# Mutating a minibinder against a DUF4279 domain-containing protein

The target was a DUF4279 domain-containing protein from Bacillales.

Target sequence: MEKPTTNIRSYFCVFGDNFPLDEFTQKIAITPTETRTKGALYTIGKTQHESYTSSWTYEIDDQRTSDPTLQINELIDIFTNKVNIINHFKKKYKLQCKIAVILVFPETSGLFINQKLIKFAYDTDSEYDIDIYRDEI

Starting binder sequence: MEELGSEDAAAYFGLIESARALIADAREAPDGEAALRELDRALATIPDDPKLRRLRRAVRRAVREARR

Here is the predicted structure of the unmutated complex.
Amino acid sequence: MEKPTTNIRSYFCVFGDNFPLDEFTQKIAITPTETRTKGALYTIGKTQHESYTSSWTYEIDDQRTSDPTLQINELIDIFTNKVNIINHFKKKYKLQCKIAVILVFPETSGLFINQKLIKFAYDTDSEYDIDIYRDEI
Amino acid sequence: MEELGSEDAAAYFGLIESARALIADAREAPDGEAALRELDRALATIPDDPKLRRLRRAVRRAVREARR
């Protein structure tokens, strides 16, 4: 049986300037892992910043796996029947969406993006931001 | 970033500066993974920029290498 060697973290983020975060959370009925209000102060390392937009993020944290596509599918499955709600808010409040994937491979691996993942991104005008790393630890 | 308002420009240059600082300080940073997560969140909310994407990758490499 193959040992899990790939680390994956992924999130779905909705963002914009005039984003009613609490109303969105209530309507979509999904508790975000993080929200941030435009102008809110936060720190990167030692540097303080103001949040550029308001944002709503649902993240599936780091997991080791033999098939990183499983986590991406799990993430998208949470939102599959929420596309109409997402698009309603996107149109009304001029929001954008992003699907981020962070992959850390020990040697070689691959990622399979299936038709379900493609359709969700197309239907919500989301983009995939995939960050791929090699780590031999 | 082909067009920048003053607010966009400040956010953009602030993130470049933070990314460079994280690379320089990676071996000394007490929690580089947390800083990297904050950088990821910030990048999700500004216009896409190839320089910032390249810096993000460099930050992640530096943070992970510092963990040994």
């Amino acid at each position: 049986m193959e040992k899990p060697t790939t680390n994956i973290r992924s999130y779905f983020c909705v963002f914009g300037d005039n984003f009613p975060l609490d109303e969105f959370t209530q309507k979509i009925a999904i508790t975000p892992t993080e929200t941030r209000t435009k102008g809110a102060l936060y720190t990167i390392g030692k540097t303080q910043h103001e949040s550029y937009t308001s944002s709503w993020t649902y993240e599936i944290d780091d997991q080791r796996t033999s098939d990183p596509t499983l986590q991406i599918n799990e993430l998208i499955d949470i939102f599959t029947n929420k596309v109409n709600i997402i698009n309603h808010f996107k149109k009304k409040y001029k929001l954008q969406c992003k699907i981020a994937v962070i992959l850390v491979f020990p040697e070689t691996s691959g990622l399979f993006i299936n038709q379900k993942l493609i359709k969700f991104a197309y239907d919500t005008d989301s983009e995939y931001d995939i960050d791929i790393y090699r780590d031999e630890i | 970033m082909e067009e920048l308002g003053s607010e966009d420009a400040a956010a953009y240059f602030g993130l470049i500066e933070s990314a460079r600082a994280l690379i320089a300080d990676a071996r000394e940073a007490p929690d580089g993974e947390a800083a990297l997560r904050e950088l990821d969140r910030a990048l999700a909310t500004i216009p896409d920029d190839p320089k910032l994407r390249r810096l993000r990758r460099a930050v992640r490499r530096a943070v992970r290498e510092a963990r040994r």

All structures and outcomes described here were computed predictions, not experimental measurements.

## Step 1: Leu22 to Asn and Glu38 to Gln

In the starting binder, the first incumbent, Leu22 on helix 1 and Glu38 on helix 2 both rested against target Ile44. Glu38 also formed a salt bridge with target Arg36, close to the like-charged target Glu34. Introduced together, the mutations compromised predicted affinity.

The variant could not be placed reliably on the target. Losing leucine's hydrophobic surface or glutamate's charge may have been responsible.

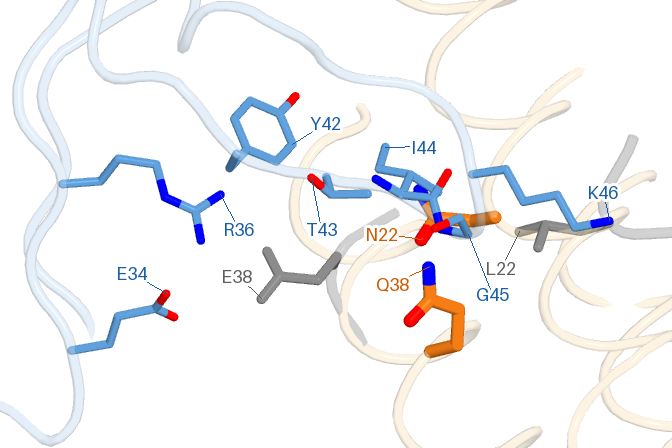
Leu22 to Asn and Glu38 to Gln overlaid on the earlier pose, with old side chains gray, new ones orange and target residues, including Glu34, Arg36 and Ile44, blue. Here and below, any dashes link polar atoms that lie close in one sampled model; the text goes by what most predictions agree on, which may be fewer bonds.

## Step 2: Arg60 to Gln

Binder Arg60, on helix 3, lay against target Tyr133 and near the positive target Arg9. The Gln variant, built from the incumbent, was predicted to be the weaker binder.

No dependable pose emerged. Glutamine removed a possible repulsion, but perhaps offered too little surface to cover the tyrosine ring.

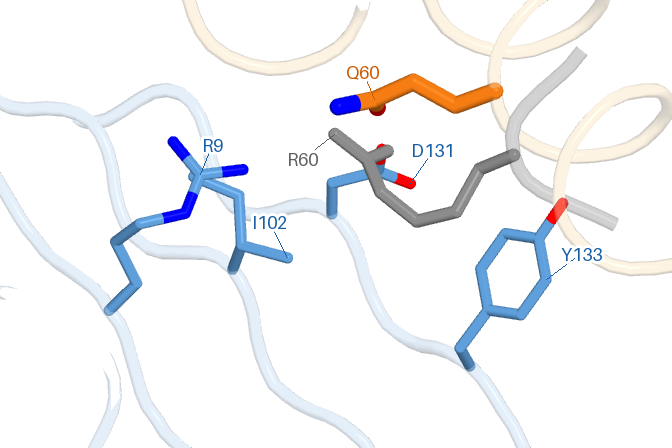
Arg60 to Gln overlaid on the earlier pose, near target Arg9 and Tyr133.

## Step 3: Ser18 to Thr

Ser18, on binder helix 1, touched target Ile44 and hydrogen-bonded to target His49. Of the incumbent and the Thr variant, neither was predicted to bind better, so serine stayed.

Threonine kept both interactions, consistent with its having a hydroxyl too, although binder Leu22 lost contact with target Ile44.

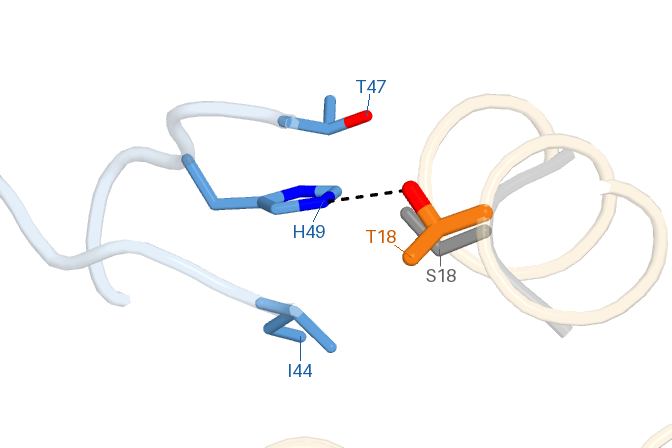
Ser18 to Thr beside target Ile44, Thr47 and His49.

## Step 4: Arg41 to Lys

Binder Arg41, on helix 2, lay against target Glu34 and Thr57 and formed a salt bridge with the glutamate. Modeling suggested that with Lys the binder retained its affinity, and the incumbent stood.

Lysine kept the salt bridge and packing with Glu34 but left Thr57, suggesting that the charge pairing mattered more.

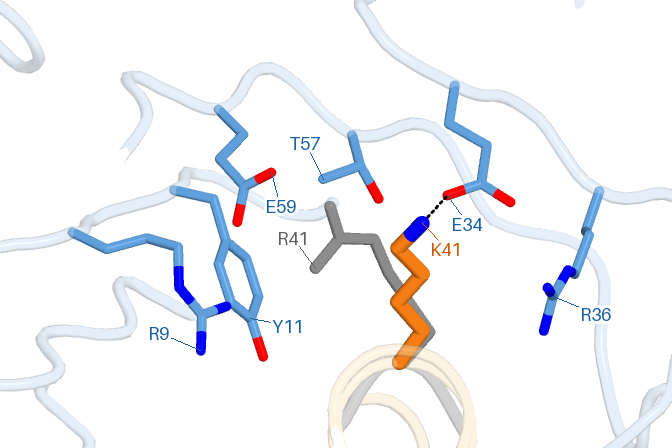
Arg41 to Lys among target Glu34, Thr57 and Glu59.

## Step 5: Glu38 to Ser and Arg60 to Tyr

Both binder residues sat near like charges: Glu38 near target Glu34 while engaging Arg36 and Ile44, and Arg60 near target Arg9 while touching Tyr133. The pair of mutations was expected to strengthen the complex, and the variant became the incumbent.

Ser38 hydrogen-bonded to target Arg36 and the Thr43 backbone and still touched Ile44, while Tyr60 lay against target Tyr133. Easing repulsion while preserving packing plausibly helped, though binder Asp40 now sat near the negative target Asp131. Neither mutation could be credited alone.

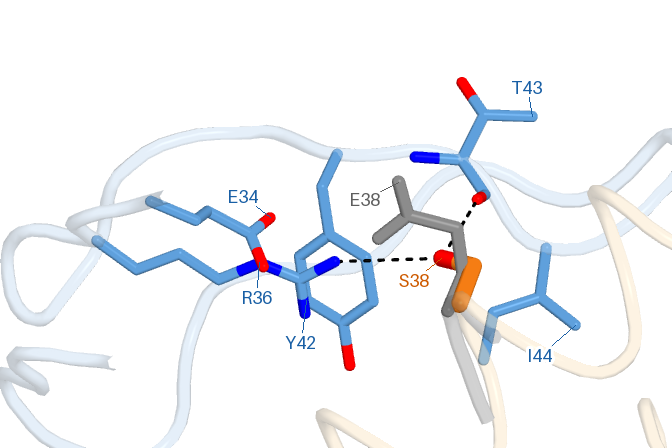
Glu38 to Ser with target Glu34, Arg36, Thr43 and Ile44.

## Step 6: Asp40 to Gln

Binder Asp40, on helix 2, packed against and hydrogen-bonded to target Tyr11, near target Asp131. Placed in the binder, Gln lowered predicted affinity and was dropped.

The pose shifted, leaving Gln40 just grazing target Thr5. New contacts appeared elsewhere, but binder Arg37 lost its salt bridge to target Glu59. Aspartate may have held helix 2 in register despite the nearby like charge.

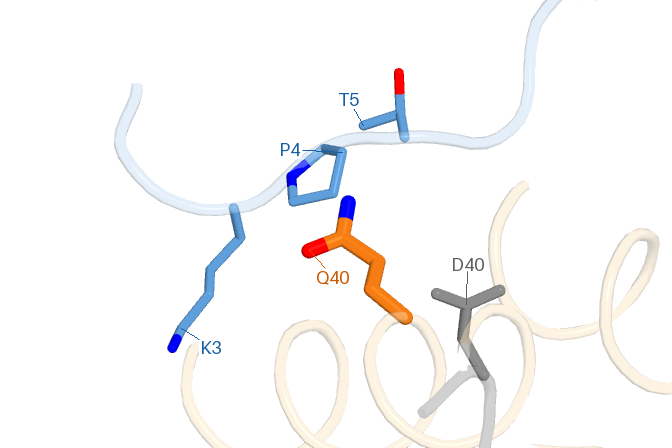
Asp40 to Gln near target Lys3, Pro4 and Thr5, with the old binder overlaid on the new pose.

## Step 7: Ser18 to Asp

Binder Ser18 still touched target Ile44 and hydrogen-bonded to His49. Built from the incumbent, the Asp variant was the weaker binder in the prediction and was set aside.

Asp18 found no lasting partner, and binder Asp8 lost its hold on target Tyr52. Since threonine had been tolerated, the site seemed to prefer a neutral hydroxyl to a carboxylate, which is costly to strip of water.

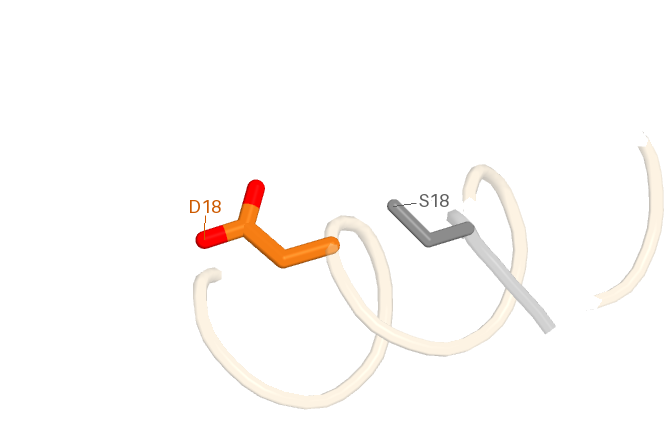
Ser18 to Asp, with the old binder overlaid on the new pose.

## Step 8: Gly14 to Ala and Arg61 to Phe

Gly14, on binder helix 1, only brushed target His49, while Arg61, on helix 3, formed a salt bridge with target Glu136. Between the incumbent and this variant, the better predicted binder was the variant, which was carried forward.

Ala14 remained marginal, but Phe61 lay against target Tyr133 and Asp135. Neighboring binder Tyr60 gained packing with target Val104 and a hydrogen bond to Asp135. The ring may have seated helix 3 better, and alanine may have steadied helix 1; their contributions were not separated.

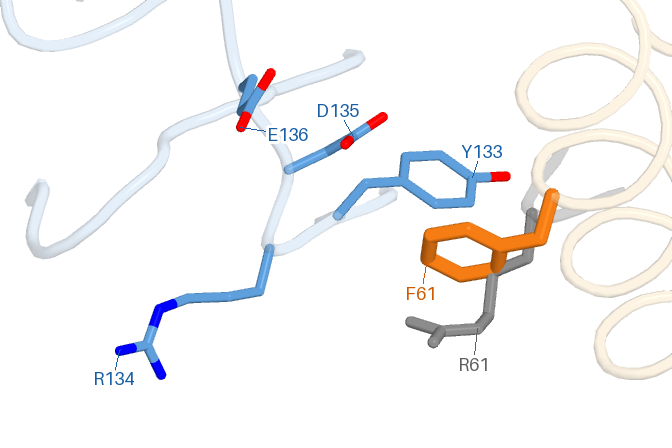
Arg61 to Phe beside target Tyr133, Asp135 and Glu136.

## Step 9: Ala14 to Met and Leu15 to Ile

On binder helix 1, Ala14 grazed target His49, and Leu15 lightly touched target Tyr42, Ile44 and His49. Together, the mutations severely compromised computed affinity and were discarded.

The new residues made the same faint contacts, while binder Tyr60 lost its interactions with target Asp135. Extra bulk or isoleucine's branching may have disturbed the helices, but the local contacts did not explain so large a loss.

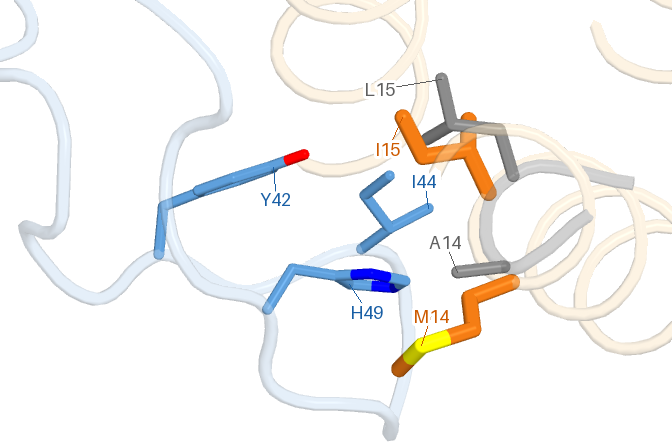
Ala14 to Met and Leu15 to Ile near target Tyr42, Ile44 and His49.

## Step 10: Ala24 to Glu and Tyr60 to Arg

Binder Ala24, on helix 1, had no regular target partner, whereas Tyr60 touched target Val104, Tyr133 and Asp135, hydrogen-bonding to the last. The variant was predicted to be a much weaker binder than the incumbent, which stayed.

Glu24 also lacked a partner. Arg60 hydrogen-bonded to target Tyr11, touched Ile102 and Tyr133, and formed a salt bridge with Asp131, yet binder Ser18 and Ser38 lost hydrogen bonds. Arginine's attractive contacts may have come at the expense of the wider fit, though Glu24 could also have contributed.

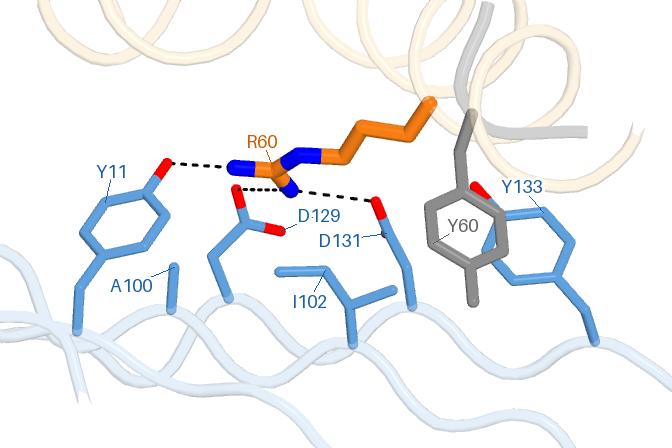
Tyr60 to Arg near target Tyr11, Ile102, Asp131 and Tyr133, with the old binder overlaid on the new pose.

## Step 11: Leu15 to Lys

Binder Leu15 made only glancing contact with target Tyr42, Ile44 and His49. Introducing Lys sharply reduced predicted affinity, so leucine was kept.

The variant had no well-defined binding position. A charge may have been unwelcome beside these largely nonpolar side chains, or leucine may have supported the binder's own fold.

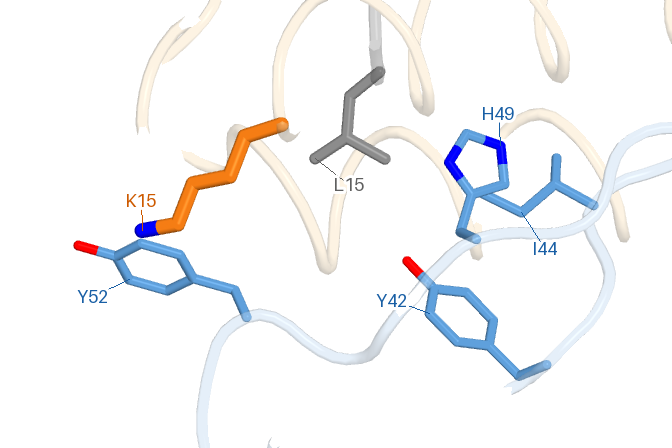
Leu15 to Lys overlaid on the earlier pose, near target Tyr42, Ile44 and His49.

## Step 12: Ala14 to Asn and Tyr60 to Lys

Binder Ala14 sat at the edge of target His49, and Tyr60 engaged target Val104, Tyr133 and Asp135. Made from the incumbent, the variant was computed to bind far more weakly and was not retained.

Its placement was uncertain. Lysine lacks tyrosine's ring and asparagine is a poor helix former, so either could have hurt.

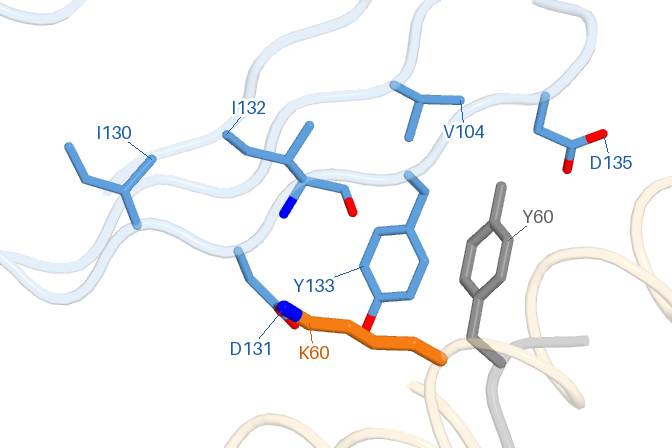
Tyr60 to Lys overlaid on the earlier pose, near target Val104, Tyr133 and Asp135.

## Step 13: Asp8 to Trp and Leu22 to Gln

On binder helix 1, Asp8 touched and hydrogen-bonded to target Tyr52, while Leu22 rested on target Ile44. Of the two designs, the incumbent was by far the better predicted binder and remained in place.

No trustworthy pose was available. As in step 1, a polar residue at position 22 accompanied a loss, hinting that Ile44 favored a hydrophobic partner, but both tests included another mutation.

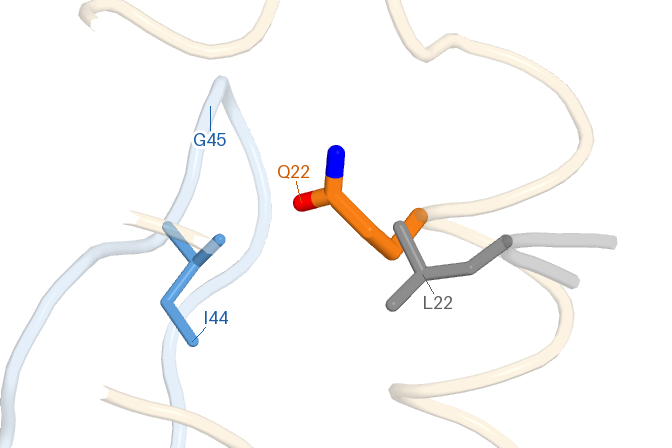
Leu22 to Gln beside target Ile44 and Gly45.

## Step 14: Arg41 to His and Arg57 to Ala

Binder Arg41 now touched target Glu34 and Arg36 and formed salt bridges with Glu34 and Glu59. Binder Arg57, on helix 3, leaned on target Tyr133. Modeling suggested that the mutated binder lost much of its affinity, and it was rejected.

His41 made hydrogen bonds in place of the salt bridges, and Ala57 still reached Tyr133. Helix 1 changed partners, with binder Asp8 and Ala11 leaving target Tyr52. Histidine is mostly neutral, so lost charge was a plausible cause, consistent with lysine's earlier tolerance, although Ala57 could not be excluded.

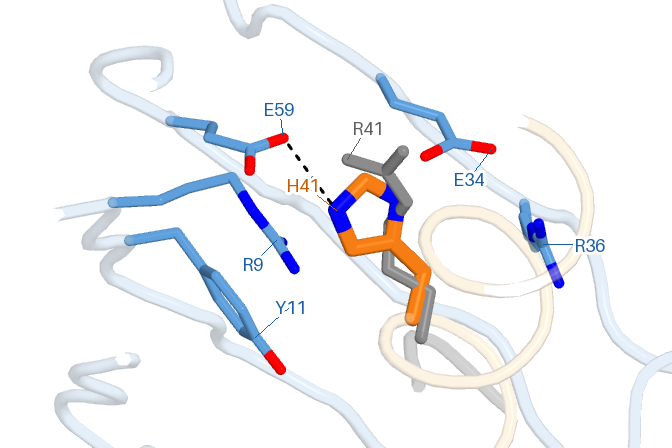
Arg41 to His among target Tyr11, Glu34, Arg36 and Glu59.

## Step 15: Ala14 to Leu and Arg56 to Ile

Binder Ala14 skimmed target His49, while Arg56, on helix 3, formed salt bridges with target Asp129 and Asp131. These mutations were expected to weaken the complex greatly and were not adopted.

The prediction settled on no clear arrangement. Isoleucine could not have paired with the aspartates, though a larger residue at position 14 was also suspect.

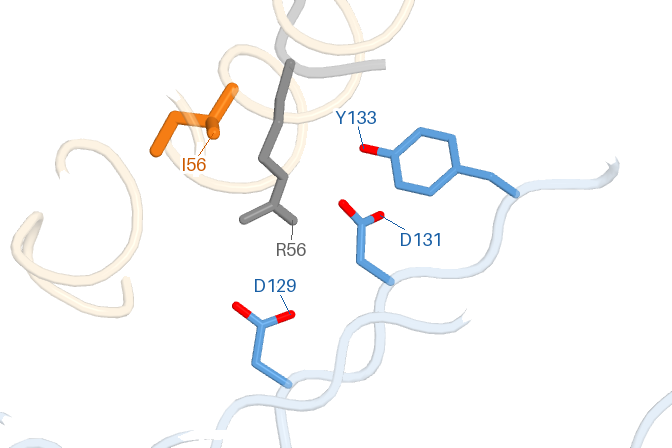
Arg56 to Ile overlaid on the earlier pose, near target Asp129, Asp131 and Tyr133.

## Step 16: Leu15 to Met and Arg37 to Lys

Binder Leu15 bordered target Tyr42, Ile44 and His49. Binder Arg37, on helix 2, lay against target Arg9 and formed salt bridges with Glu59, Asp61 and Asp62. Introduced together, the mutations gave a far lower predicted affinity, leaving the incumbent unchanged.

New contacts could not be assigned reliably. Both swaps preserved chemical class, so shape may have mattered: either leucine's branched tip or arginine's broad guanidinium group, which can span neighboring acids.

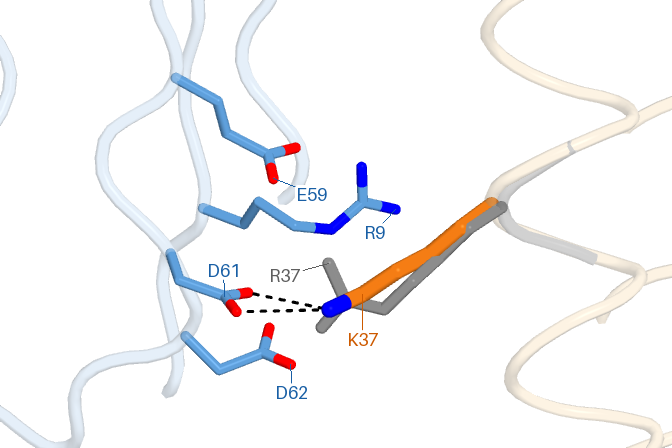
Arg37 to Lys among target Arg9, Glu59, Asp61 and Asp62.

## Step 17: Arg64 to Lys

Binder Arg64, on helix 3, lay against target Asp135 and formed a salt bridge with it. The Lys variant was predicted to be the stronger binder and replaced the incumbent.

Lysine kept the same interactions. Binder Arg53 gained packing with target Asp131, while binder Phe61 left target Tyr133. The shorter side chain may have let helix 3 resettle, but the contacts gave no clear explanation.

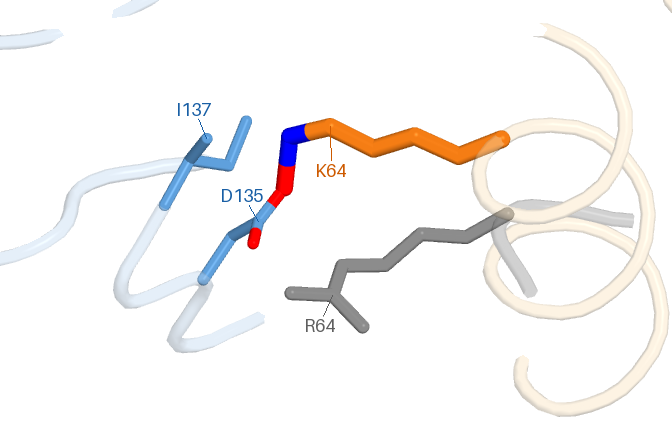
Arg64 to Lys beside target Asp135 and Ile137.

## Step 18: Ala14 to Tyr

Binder Ala14 still scarcely reached target His49. Of the incumbent and the Tyr variant, the incumbent was predicted to bind far better and was kept.

Tyr14 made only the same faint contact. Elsewhere, binder Glu28 gained a salt bridge with target Lys46, but binder Ser38, Ala44 and Arg53 lost packing with target Ile44, Cys13 and Asp131, respectively. Bulk here seemed to disturb the wider interface, in line with the variants containing Met, Asn or Leu.

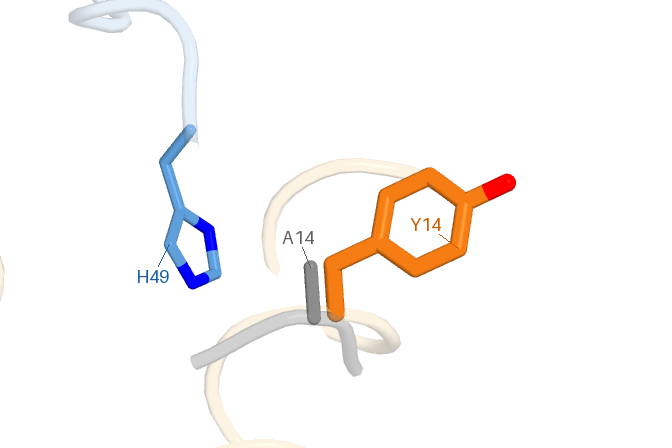
Ala14 to Tyr beside target His49.

## The resulting design

The best design came from step 17 and carried Gly14 to Ala, Glu38 to Ser, Arg60 to Tyr, Arg61 to Phe and Arg64 to Lys. It was predicted to bind far better than the start, with a confidently modeled interface.

Final binder sequence: MEELGSEDAAAYFALIESARALIADAREAPDGEAALRSLDRALATIPDDPKLRRLRRAVYFAVKEARR

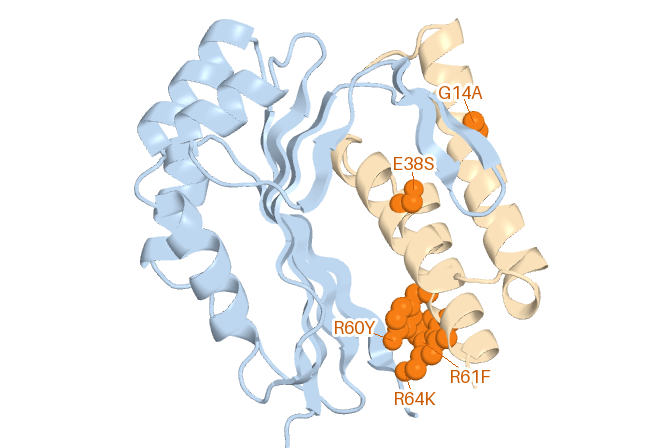
The final complex, with the target pale blue, the binder pale orange and side chains that differ from the start as orange spheres.

## What the predictions favored

On binder helix 2, the predictions favored specific polar partners: Arg37 facing target Asp61 and Asp62, Asp40 near target Arg9 and Tyr11, and a positive residue at 41 near target Glu34 and Glu59. A small, neutral Ser38 suited the site beside target Arg36 and Thr43.

On helix 3, they favored aromatic residues at 60 and 61 over target Val104, Tyr133 and Asp135, with Lys64 pairing with that aspartate. In the final model, binder Arg53 paired with target Asp129 and Asp131, while binder Arg56 hydrogen-bonded to target Tyr133.

On helix 1, they favored Asp8 against target Tyr52, a small residue at 14, leucines at 15 and 22 around target Ile44, and a hydroxyl at 18 for target His49. Many of these preferences rested on paired mutations and remained tentative. The clearest things to avoid, each tested alone, were a bulky tyrosine at 14, lysine at 15, aspartate at 18, and glutamine at 40 or 60.